# Tuning a nanobody against flagellar protein FliT

The target is FliT from Yersinia enterocolitica serotype O:8 / biotype 1B: MERHQHLLSEYQQILTLSEQMLVLATEGNWDALVDLEMTYLKAVESTANITISSCSSLMLQDLLREKLRAILDNEIEIKRLLQLRLDRLSDLVGQSTKQQAVNNTYGQFPDHALLLGETQ

The starting nanobody, numbered sequentially along its chain: AVQLQASGGGFVQPGGSLRLSCAASGFTISTSIMNWFRQAPGKEREFVSEIFIRFGFPYYADSVKGRFTISRDNSKNTVYLQMNSLRAEDTATYYCAKYPSRKGDSGDSYYWGQGTQVTVSS

Structure prediction before any mutation:
């Protein structure tokens, strides 16, 4: 009984942290998300070392499964938002590189119209 | 690309055992939920088992609890299903599946491997 309540508490802490990280990702507050990620990863590591091999309660197993599903769904959404950010940053870096190359070549045409002569 | 190769099916007598394997490529299973489903002829595909790999947490359909064991070997990027005390109603095509990277609107949009046939007959 007390062991199962401790396990539920551990998974609830992970769920709460993942919800907080999802909020931060949604707000674009990536610095705060990075700060929280270390706490999250430590909680996951600690809980992953706990085996539920002796748990025979169907209600407990179903509850833990629901928490785990929610945790992983949050991670999926955070990763999606992070990938969108990375894609946007990659495009900006690529644009800057292309603009730098055109500027170096033509010098006097810093605006983008000359960079993309075939961009219709 | 996500690829899942299920193997280890075969013909076995009631009460016998088989071990299915699911080798994954295109992703690392260690942060995934990996699943087994089965489909008998003329029936809908049904859930058999899943494992939350990172947590080592297995979950089973009621019909297979105590007889089937899901496990993983992260170094081989492989999931297993040990099937013991097999019964005729376990006859089906067994599919390995990966929990989706994006939650689908119509339920779970799993990534599916090709199935492996399990036939339990006297």
């Amino acid at each position: 009984m007390e062991r199962h309540q401790h396990l539920l508490s551990e998974y609830q802490q992970i769920l709460t942290l993942s919800e907080q990280m999802l909020v931060l990702a949604t707000e674009g507050n990536w610095d705060a998300l990075v700060d929280l990620e270390m706490t999250y990863l430590k909680a996951v590591e600690s809980t992953a070392n706990i085996t539920i091999s002796s748990c025979s309660s169907l209600m407990l197993q179903d509850l833990l499964r629901e928490k785990l599903r929610a945790i992983l769904d949050n991670e999926i959404e955070i990763k999606r938002l992070l990938q969108l950010r990375l894609d946007r940053l990659s495009d900006l870096v690529g644009q800057s590189t292309k603009q730098q190359a055109v500027n170096n070549t033509y010098g006097q045409f810093p605006d983008h119209a000359l960079l993309l002569g075939e961009t219709q | 690309a996500v690829q899942l190769q299920a193997s280890g099916g075969g013909f076995v007598q009631p009460g016998g055992s088989l071990r299915l394997s699911c080798a994954a490529s295109g992703f690392t299973i260690s942060t995934s939920i990996m699943n087994w489903f089965r489909q008998a002829p003329g029936k809908e595909r049904e859930f058999v088992s899943e494992i939350f790999i990172r947590f080592g947490f297995p979950y089973y359909a009621d019909s297979v609890k105590g007889r089937f064991t899901i496990s993983r070997d992260n170094s081989k990027n492989t999931v297993y299903l040990q099937m013991n005390s097999l019964r005729a109603e376990d006859t089906a095509t067994y599919y390995c599946a990966k929990y989706p990277s994006r939650k689908g609107d119509s339920g779970d949009s799993y990534y599916w491997g090709q199935g492996t046939q399990v036939t339990v007959s006297s």

All structures here are computed, and every effect on binding is a prediction that no experiment has tested.

## Trial 1: Y99V/R102Y

Problem: In the binder's CDR3 loop, Tyr99 lies against target Arg69 and Ile76 and hydrogen-bonds to Asp73, while binder Arg102 grazes Ile76. What does Y99V/R102Y do?

Solution: The modelled interaction gets much weaker, and the starting design remains the running best. No reliable binding geometry emerges. Valine cannot form tyrosine's hydrogen bond, but either change could be responsible.

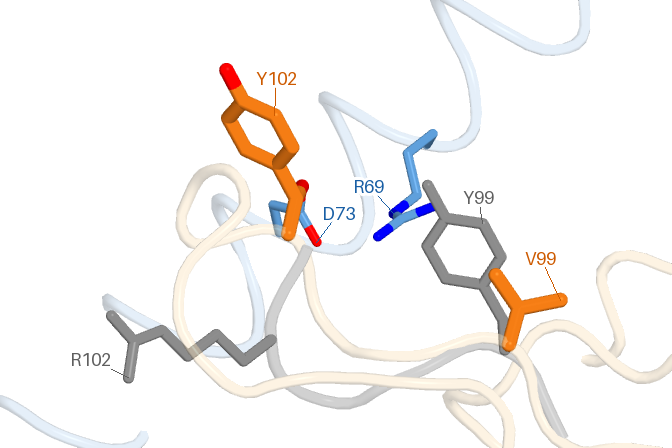
Y99V/R102Y near target Arg69 and Asp73, with the old binder overlaid on the new pose, old side chains gray, new ones orange and target residues blue. The close-ups each come from a single predicted structure, whose polar contacts are dashed; the description keeps to bonds found in a majority of the models.

## Trial 2: F55K/Y59D/D108I

Problem: In CDR2, Phe55 nestles among target Tyr11, Ile14, Val44 and Leu68. Binder Tyr59 meets target Gln61, Asp62 and Arg65, hydrogen-bonding to Asp62, and CDR3's Asp108 forms a salt bridge with target Arg69. How does F55K/Y59D/D108I fare?

Solution: It ranks far below the running best, with its placement uncertain. Plausible costs include a charge in a hydrophobic patch, an acid near target Asp62 and a lost salt bridge.

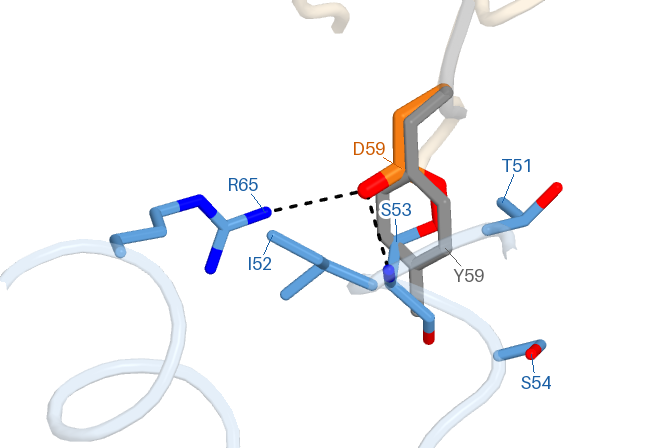
Y59D with target Thr51, Ile52, Ser53, Ser54 and Arg65, the old binder overlaid on the new pose.

## Trial 3: Y99R

Problem: Binder Tyr99 touches both acidic Asp73 and basic Arg69 on the target. Does Y99R suit that mixed surface?

Solution: The change is predicted to be severely damaging. No dependable contacts can be assigned, but repulsion from target Arg69 and loss of the ring may outweigh any attraction to Asp73.

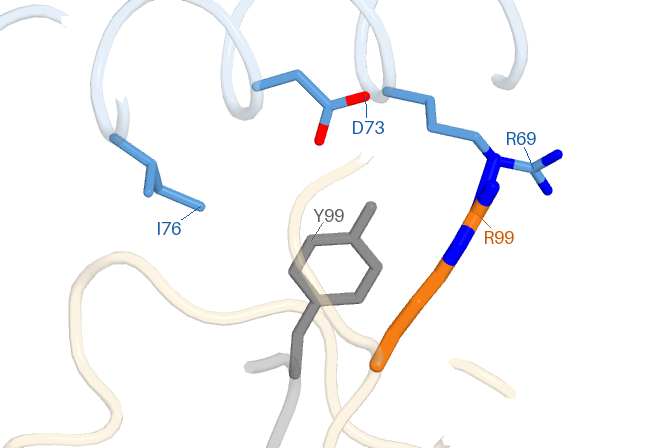
Y99R beside target Arg69, Asp73 and Ile76.

## Trial 4: R54I/F55S

Problem: CDR2's Arg54 rests on target Val44 and pairs with Glu75, but also sits near positively charged Lys79. Binder Phe55 covers the adjoining hydrophobic patch. What follows from R54I/F55S?

Solution: The variant ranks far lower and finds no convincing position. Losing the salt bridge and the aromatic ring probably costs more than relieving the repulsion gains, though the two changes cannot be separated.

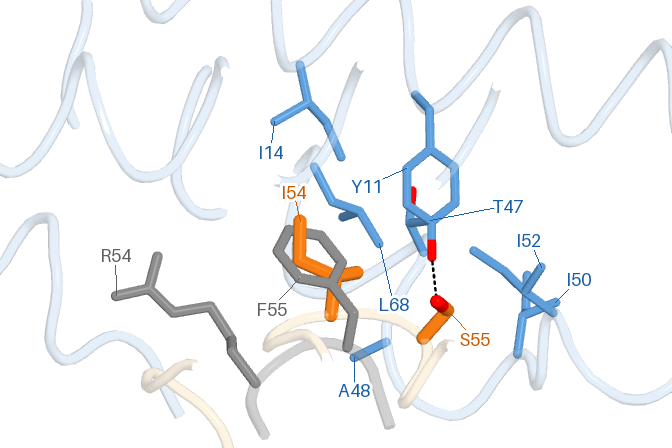
R54I/F55S with target Tyr11, Ile14, Thr47, Ala48, Ile50, Ile52 and Leu68.

## Trial 5: Y99P/S109N

Problem: Binder Tyr99 spans target Arg69, Asp73 and Ile76, whereas Ser109, also in CDR3, has no lasting contact. What is the effect of Y99P/S109N?

Solution: Predicted binding weakens sharply, leaving the new contacts unclear. Proline removes the ring and hydroxyl and may also distort the loop, although the asparagine could contribute.

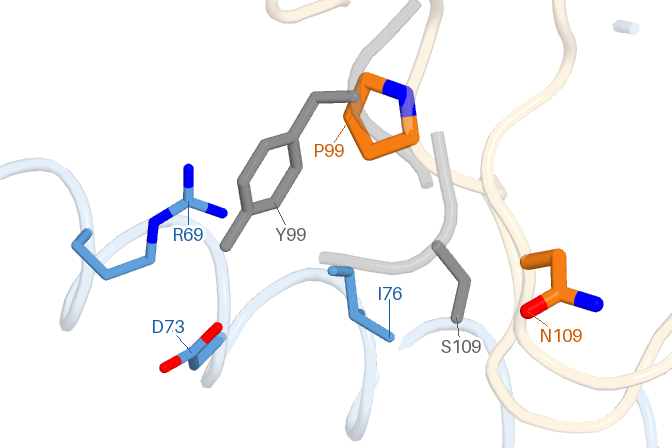
Y99P/S109N with target Arg69, Asp73 and Ile76.

## Trial 6: P100L/Y110L

Problem: In CDR3, Pro100 only brushes target Ile76, and Tyr110 only brushes target Arg69. How does P100L/Y110L compare with the running best?

Solution: It ranks far lower, without a trustworthy pose. Such light contacts do not explain the drop, so an effect on loop shape is possible.

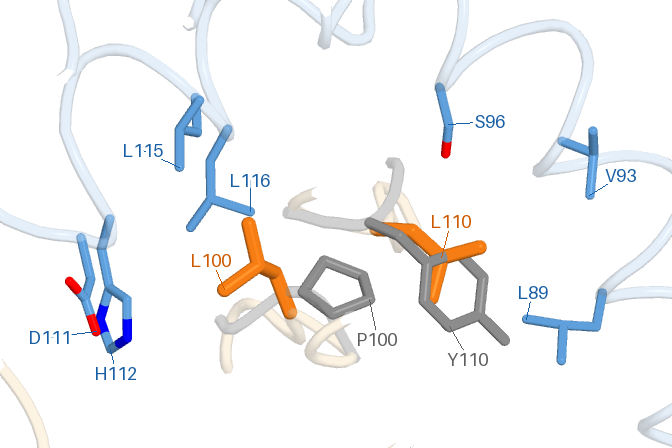
P100L/Y110L with target Leu89, Val93, Ser96, Asp111, His112, Leu115 and Leu116, the old binder overlaid on the new pose.

## Trial 7: Y99A/K103R

Problem: Target Asp73 accepts a hydrogen bond from binder Tyr99 and forms a salt bridge with CDR3's Lys103. What happens with Y99A/K103R?

Solution: The pair is predicted to be highly damaging, and the complex is poorly defined. Keeping a positive charge at position 103 apparently cannot make up for trimming the tyrosine.

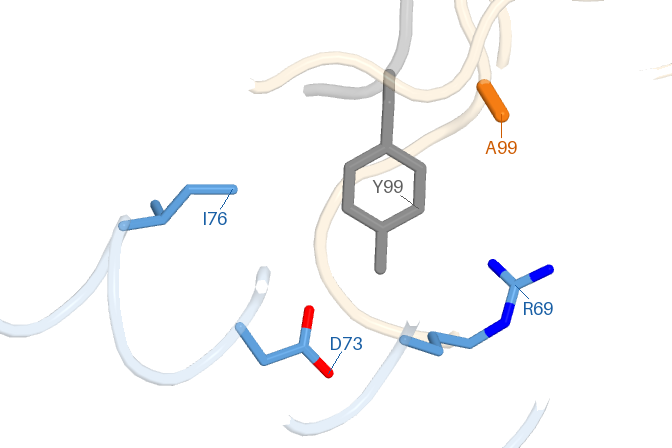
Y99A beside target Arg69, Asp73 and Ile76.

## Trial 8: F55V/Y99Q/K103H

Problem: Binder Phe55 occupies the patch around target Ile14, while binder Tyr99 and Lys103 engage target Asp73. F55V/Y99Q/K103H keeps the first position hydrophobic and the others polar. How does it rank?

Solution: It falls far below the running best and cannot be placed reliably. All three replacements have less reach, and histidine is usually uncharged, so several contacts may suffer together.

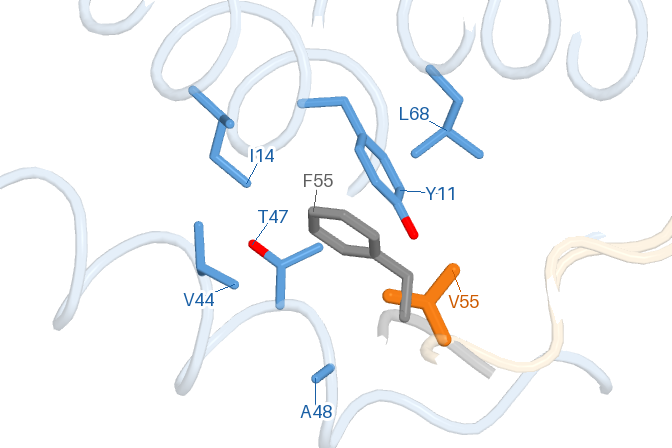
F55V with target Tyr11, Ile14, Val44, Thr47, Ala48 and Leu68.

## Trial 9: Y99R/R102Y/S109Y

Problem: Binder Tyr99 lies along the target helix from Arg69 to Ile76, while binder Arg102 and Ser109 make little or no contact. What comes of redistributing tyrosines with Y99R/R102Y/S109Y?

Solution: The modelled interaction gets far weaker, with no settled geometry. The added rings apparently fail to offset Y99R, which is damaging by itself.

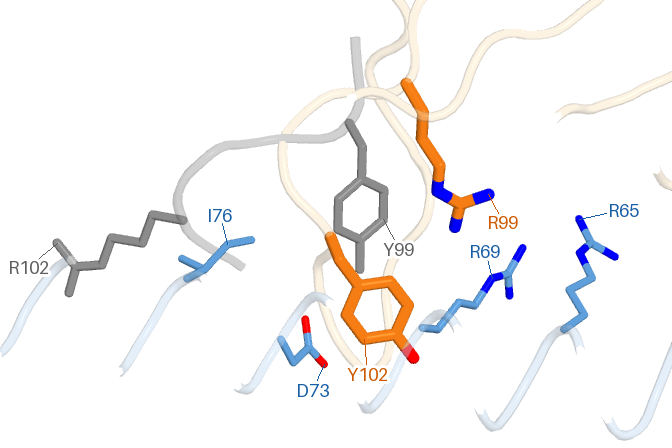
Y99R/R102Y with target Arg65, Arg69, Asp73 and Ile76.

## Trial 10: Y99G/Y110L

Problem: Binder Tyr99 presses against target Arg69, which binder Tyr110 touches lightly. What does Y99G/Y110L do?

Solution: This variant ranks much lower, and its contacts are uncertain. Removing both rings while adding a flexible glycine may leave CDR3 poorly organized.

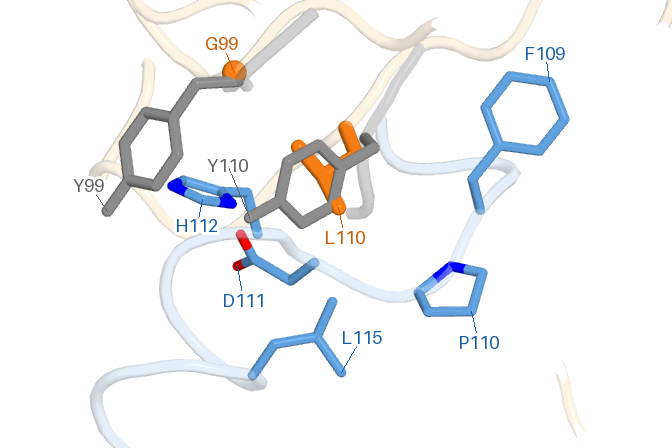
Y99G/Y110L with target Phe109, Pro110, Asp111, His112 and Leu115, the old binder overlaid on the new pose.

## Trial 11: Y99A

Problem: Y99A alone reduces the binder side chain touching target Arg69, Asp73 and Ile76 to a methyl group. How does the design respond?

Solution: It ranks lower, though less drastically than with Y99A/K103R, and again lacks a reliable pose. This suggests that the starting design depends on the tyrosine's packing, its hydrogen bond or both.

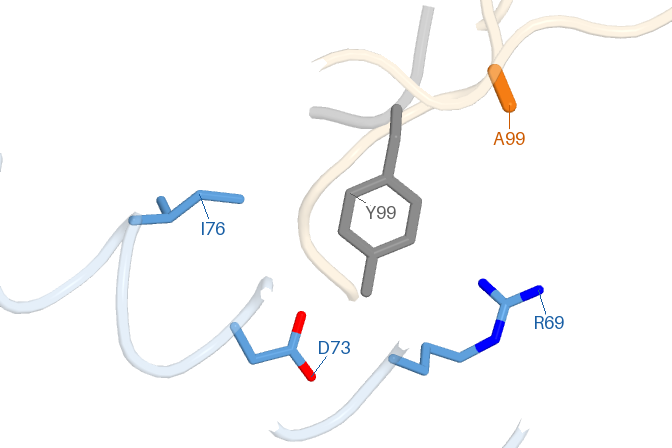
Y99A with target Arg69, Asp73 and Ile76.

## Trial 12: P100L/K103R

Problem: Binder Pro100 skims target Ile76, and binder Lys103 pairs with target Asp73. What is the result of P100L/K103R?

Solution: The modelled interaction gets stronger, and this becomes the running best. Leu100 still only skims Ile76, Arg103 trades the salt bridge for a light touch on target Glu77, and binder Arg102 approaches the like-charged target Arg69. These contacts do not explain the gain, though replacing proline may let the loop settle differently. In hindsight, Y110L looks the likelier liability in trial 6.

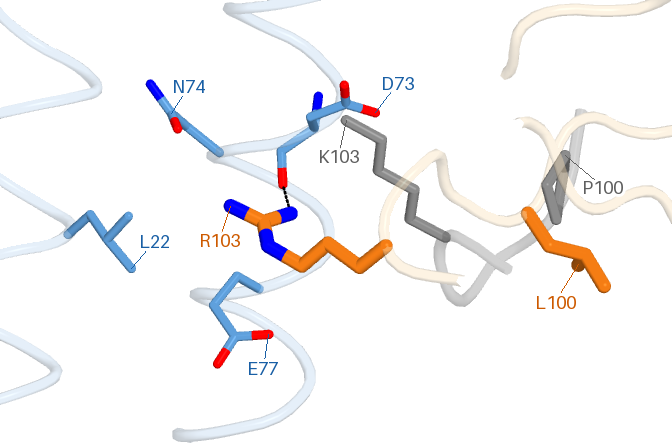
P100L/K103R with target Leu22, Asp73, Asn74 and Glu77.

## Trial 13: R103V

Problem: Binder Arg103 now just reaches target Glu77. Does removing its length and charge with R103V matter?

Solution: The change is predicted to be tolerated, ranking about level, so the running best keeps arginine. Val103 has no persistent contact. Packing is lost between binder Phe52 and target Arg69, and between binder Tyr99 and target Asp73. Binder Ala1, Phe27 and Arg54 gain contacts with the target's C-terminal stretch, which may compensate.

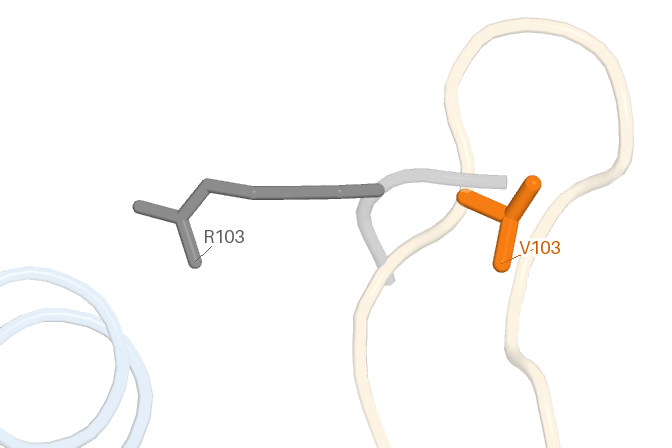
R103V with the old binder overlaid on the new pose and no target residue close enough to draw.

## Trial 14: I33A/R102Y/G107D

Problem: CDR1's Ile33 leans on target Leu72. In CDR3, Arg102 sits near target Arg69, and Gly107 has no regular partner. How does I33A/R102Y/G107D fare?

Solution: It ranks slightly higher, and all three changes carry forward. Ala33 only grazes Leu72, while Tyr102 and Asp107 make no lasting contact. Binder Tyr99 now reaches Leu72, and target Arg69 gains a hydrogen bond from binder Tyr110 while losing its salt bridge to binder Asp108. Relief of the repulsion between arginines may help, but no change is isolated.

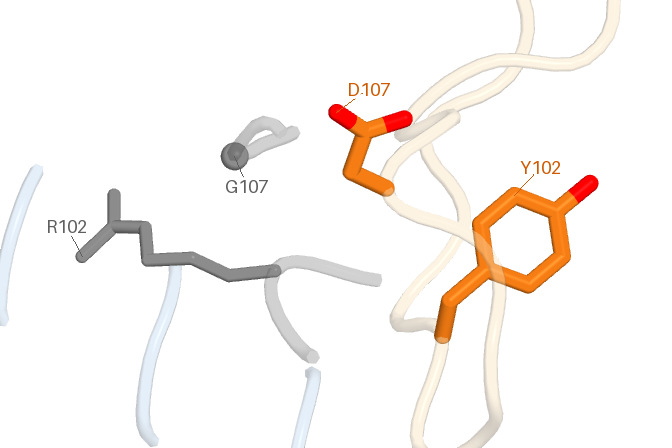
R102Y/G107D with the old binder overlaid on the new pose and no target residue within drawing range.

## Trial 15: S32D

Problem: CDR1's Ser32 makes glancing contact with target Leu72. What does the added charge of S32D do?

Solution: It is predicted to be slightly advantageous and joins the running best. Asp32 keeps the same glancing contact, so the contacts leave the gain unexplained.

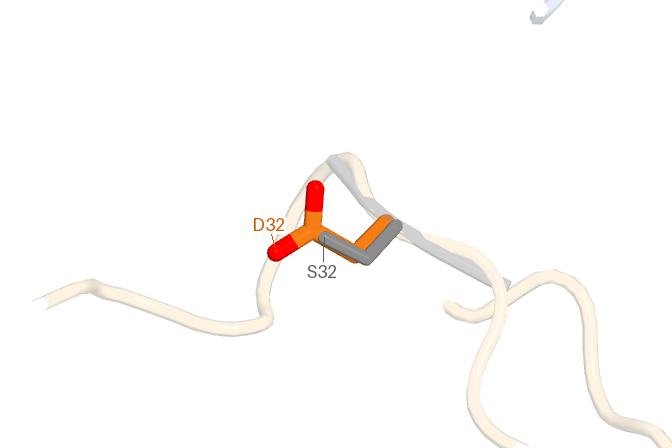
S32D, with no target residue near enough to show.

## Trial 16: Y99V

Problem: Binder Tyr99 now lies against target Arg69, Leu72, Asp73 and Ile76, still hydrogen-bonding to Asp73. What happens with Y99V?

Solution: Predicted binding is about unchanged, and the running best keeps tyrosine. Val99 makes no steady contact, binder Phe47 leaves target Arg65, and binder Tyr110 loses its bond to target Arg69. Meanwhile, binder Phe27 and Thr28 reach target Glu118, and binder Thr31 meets target Ala113.

These additions may compensate. The running best also holds target Asp73 and Ile76 through binder Ser101, so it may rely less on Tyr99 than the starting design does.

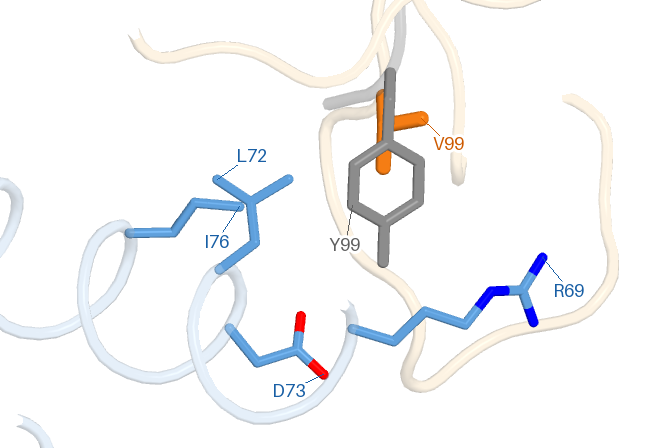
Y99V beside target Arg69, Leu72, Asp73 and Ile76.

## Trial 17: S109N

Problem: Binder Ser109 has no consistent partner on the target. What does S109N do alone?

Solution: The variant ranks about the same and is not carried forward. Asn109 also stays unengaged, which probably explains the tolerance. Binder Arg54 nears target Lys79, and binder Phe47 and Tyr110 lose their contacts with target Arg65 and Arg69, at no evident net cost.

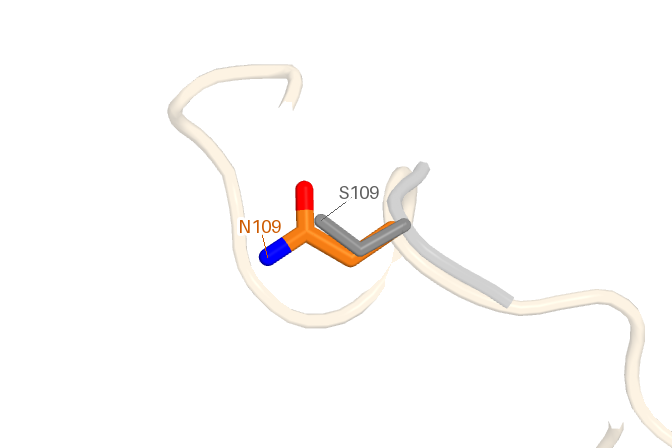
S109N, with no target residue close enough to draw.

## What the predictions favor

The overall best design comes from trial 15 and carries S32D/I33A/P100L/R102Y/K103R/G107D. It ranks far higher than the start, and its interface is predicted with moderate confidence.

Its sequence is: AVQLQASGGGFVQPGGSLRLSCAASGFTISTDAMNWFRQAPGKEREFVSEIFIRFGFPYYADSVKGRFTISRDNSKNTVYLQMNSLRAEDTATYYCAKYLSYRGDSDDSYYWGQGTQVTVSS

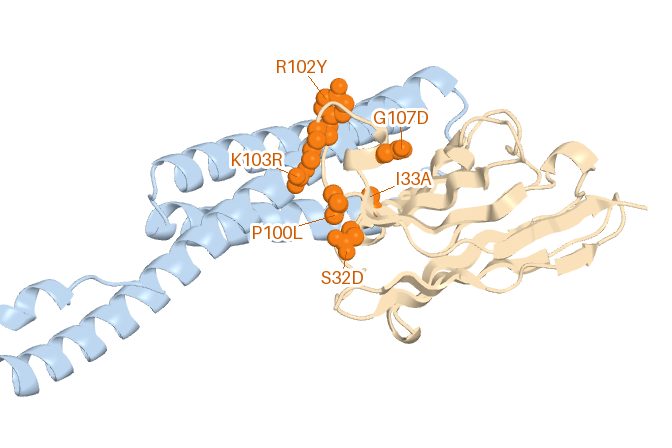
The final complex, with the target pale blue, the binder pale orange and side chains that differ from the start as orange spheres.

The predictions favor an aromatic CDR2 against FliT's helices. Binder Phe55 covers target Tyr11, Ile14, Val44 and Leu68, while binder Phe52, Phe57 and Tyr59 line the target helix from Gln61 to Leu72. Complementary charges flank them, with binder Glu50 pairing with target Arg65 and Arg69, and binder Arg54 with target Glu75. Positions 50, 52 and 57 are never varied, and 54, 55 and 59 only in combinations, so their individual needs are inferred.

In CDR3, the favored design offers hydroxyl groups, from Tyr99 and Ser101 to target Asp73 and from Tyr110 to target Arg69. Leu100 and Arg103 are favored as a pair despite their scant contact, and positions 103 and 109 each tolerate an alternative.

The predictions argue against combinations that strip the ring from binder Phe55 or Tyr110, and possibly against positive charge near target Arg69. They also disfavor replacing Tyr99 in the starting loop, although the final design tolerates valine there, so a contact's value needs judging alongside the rest of the binder.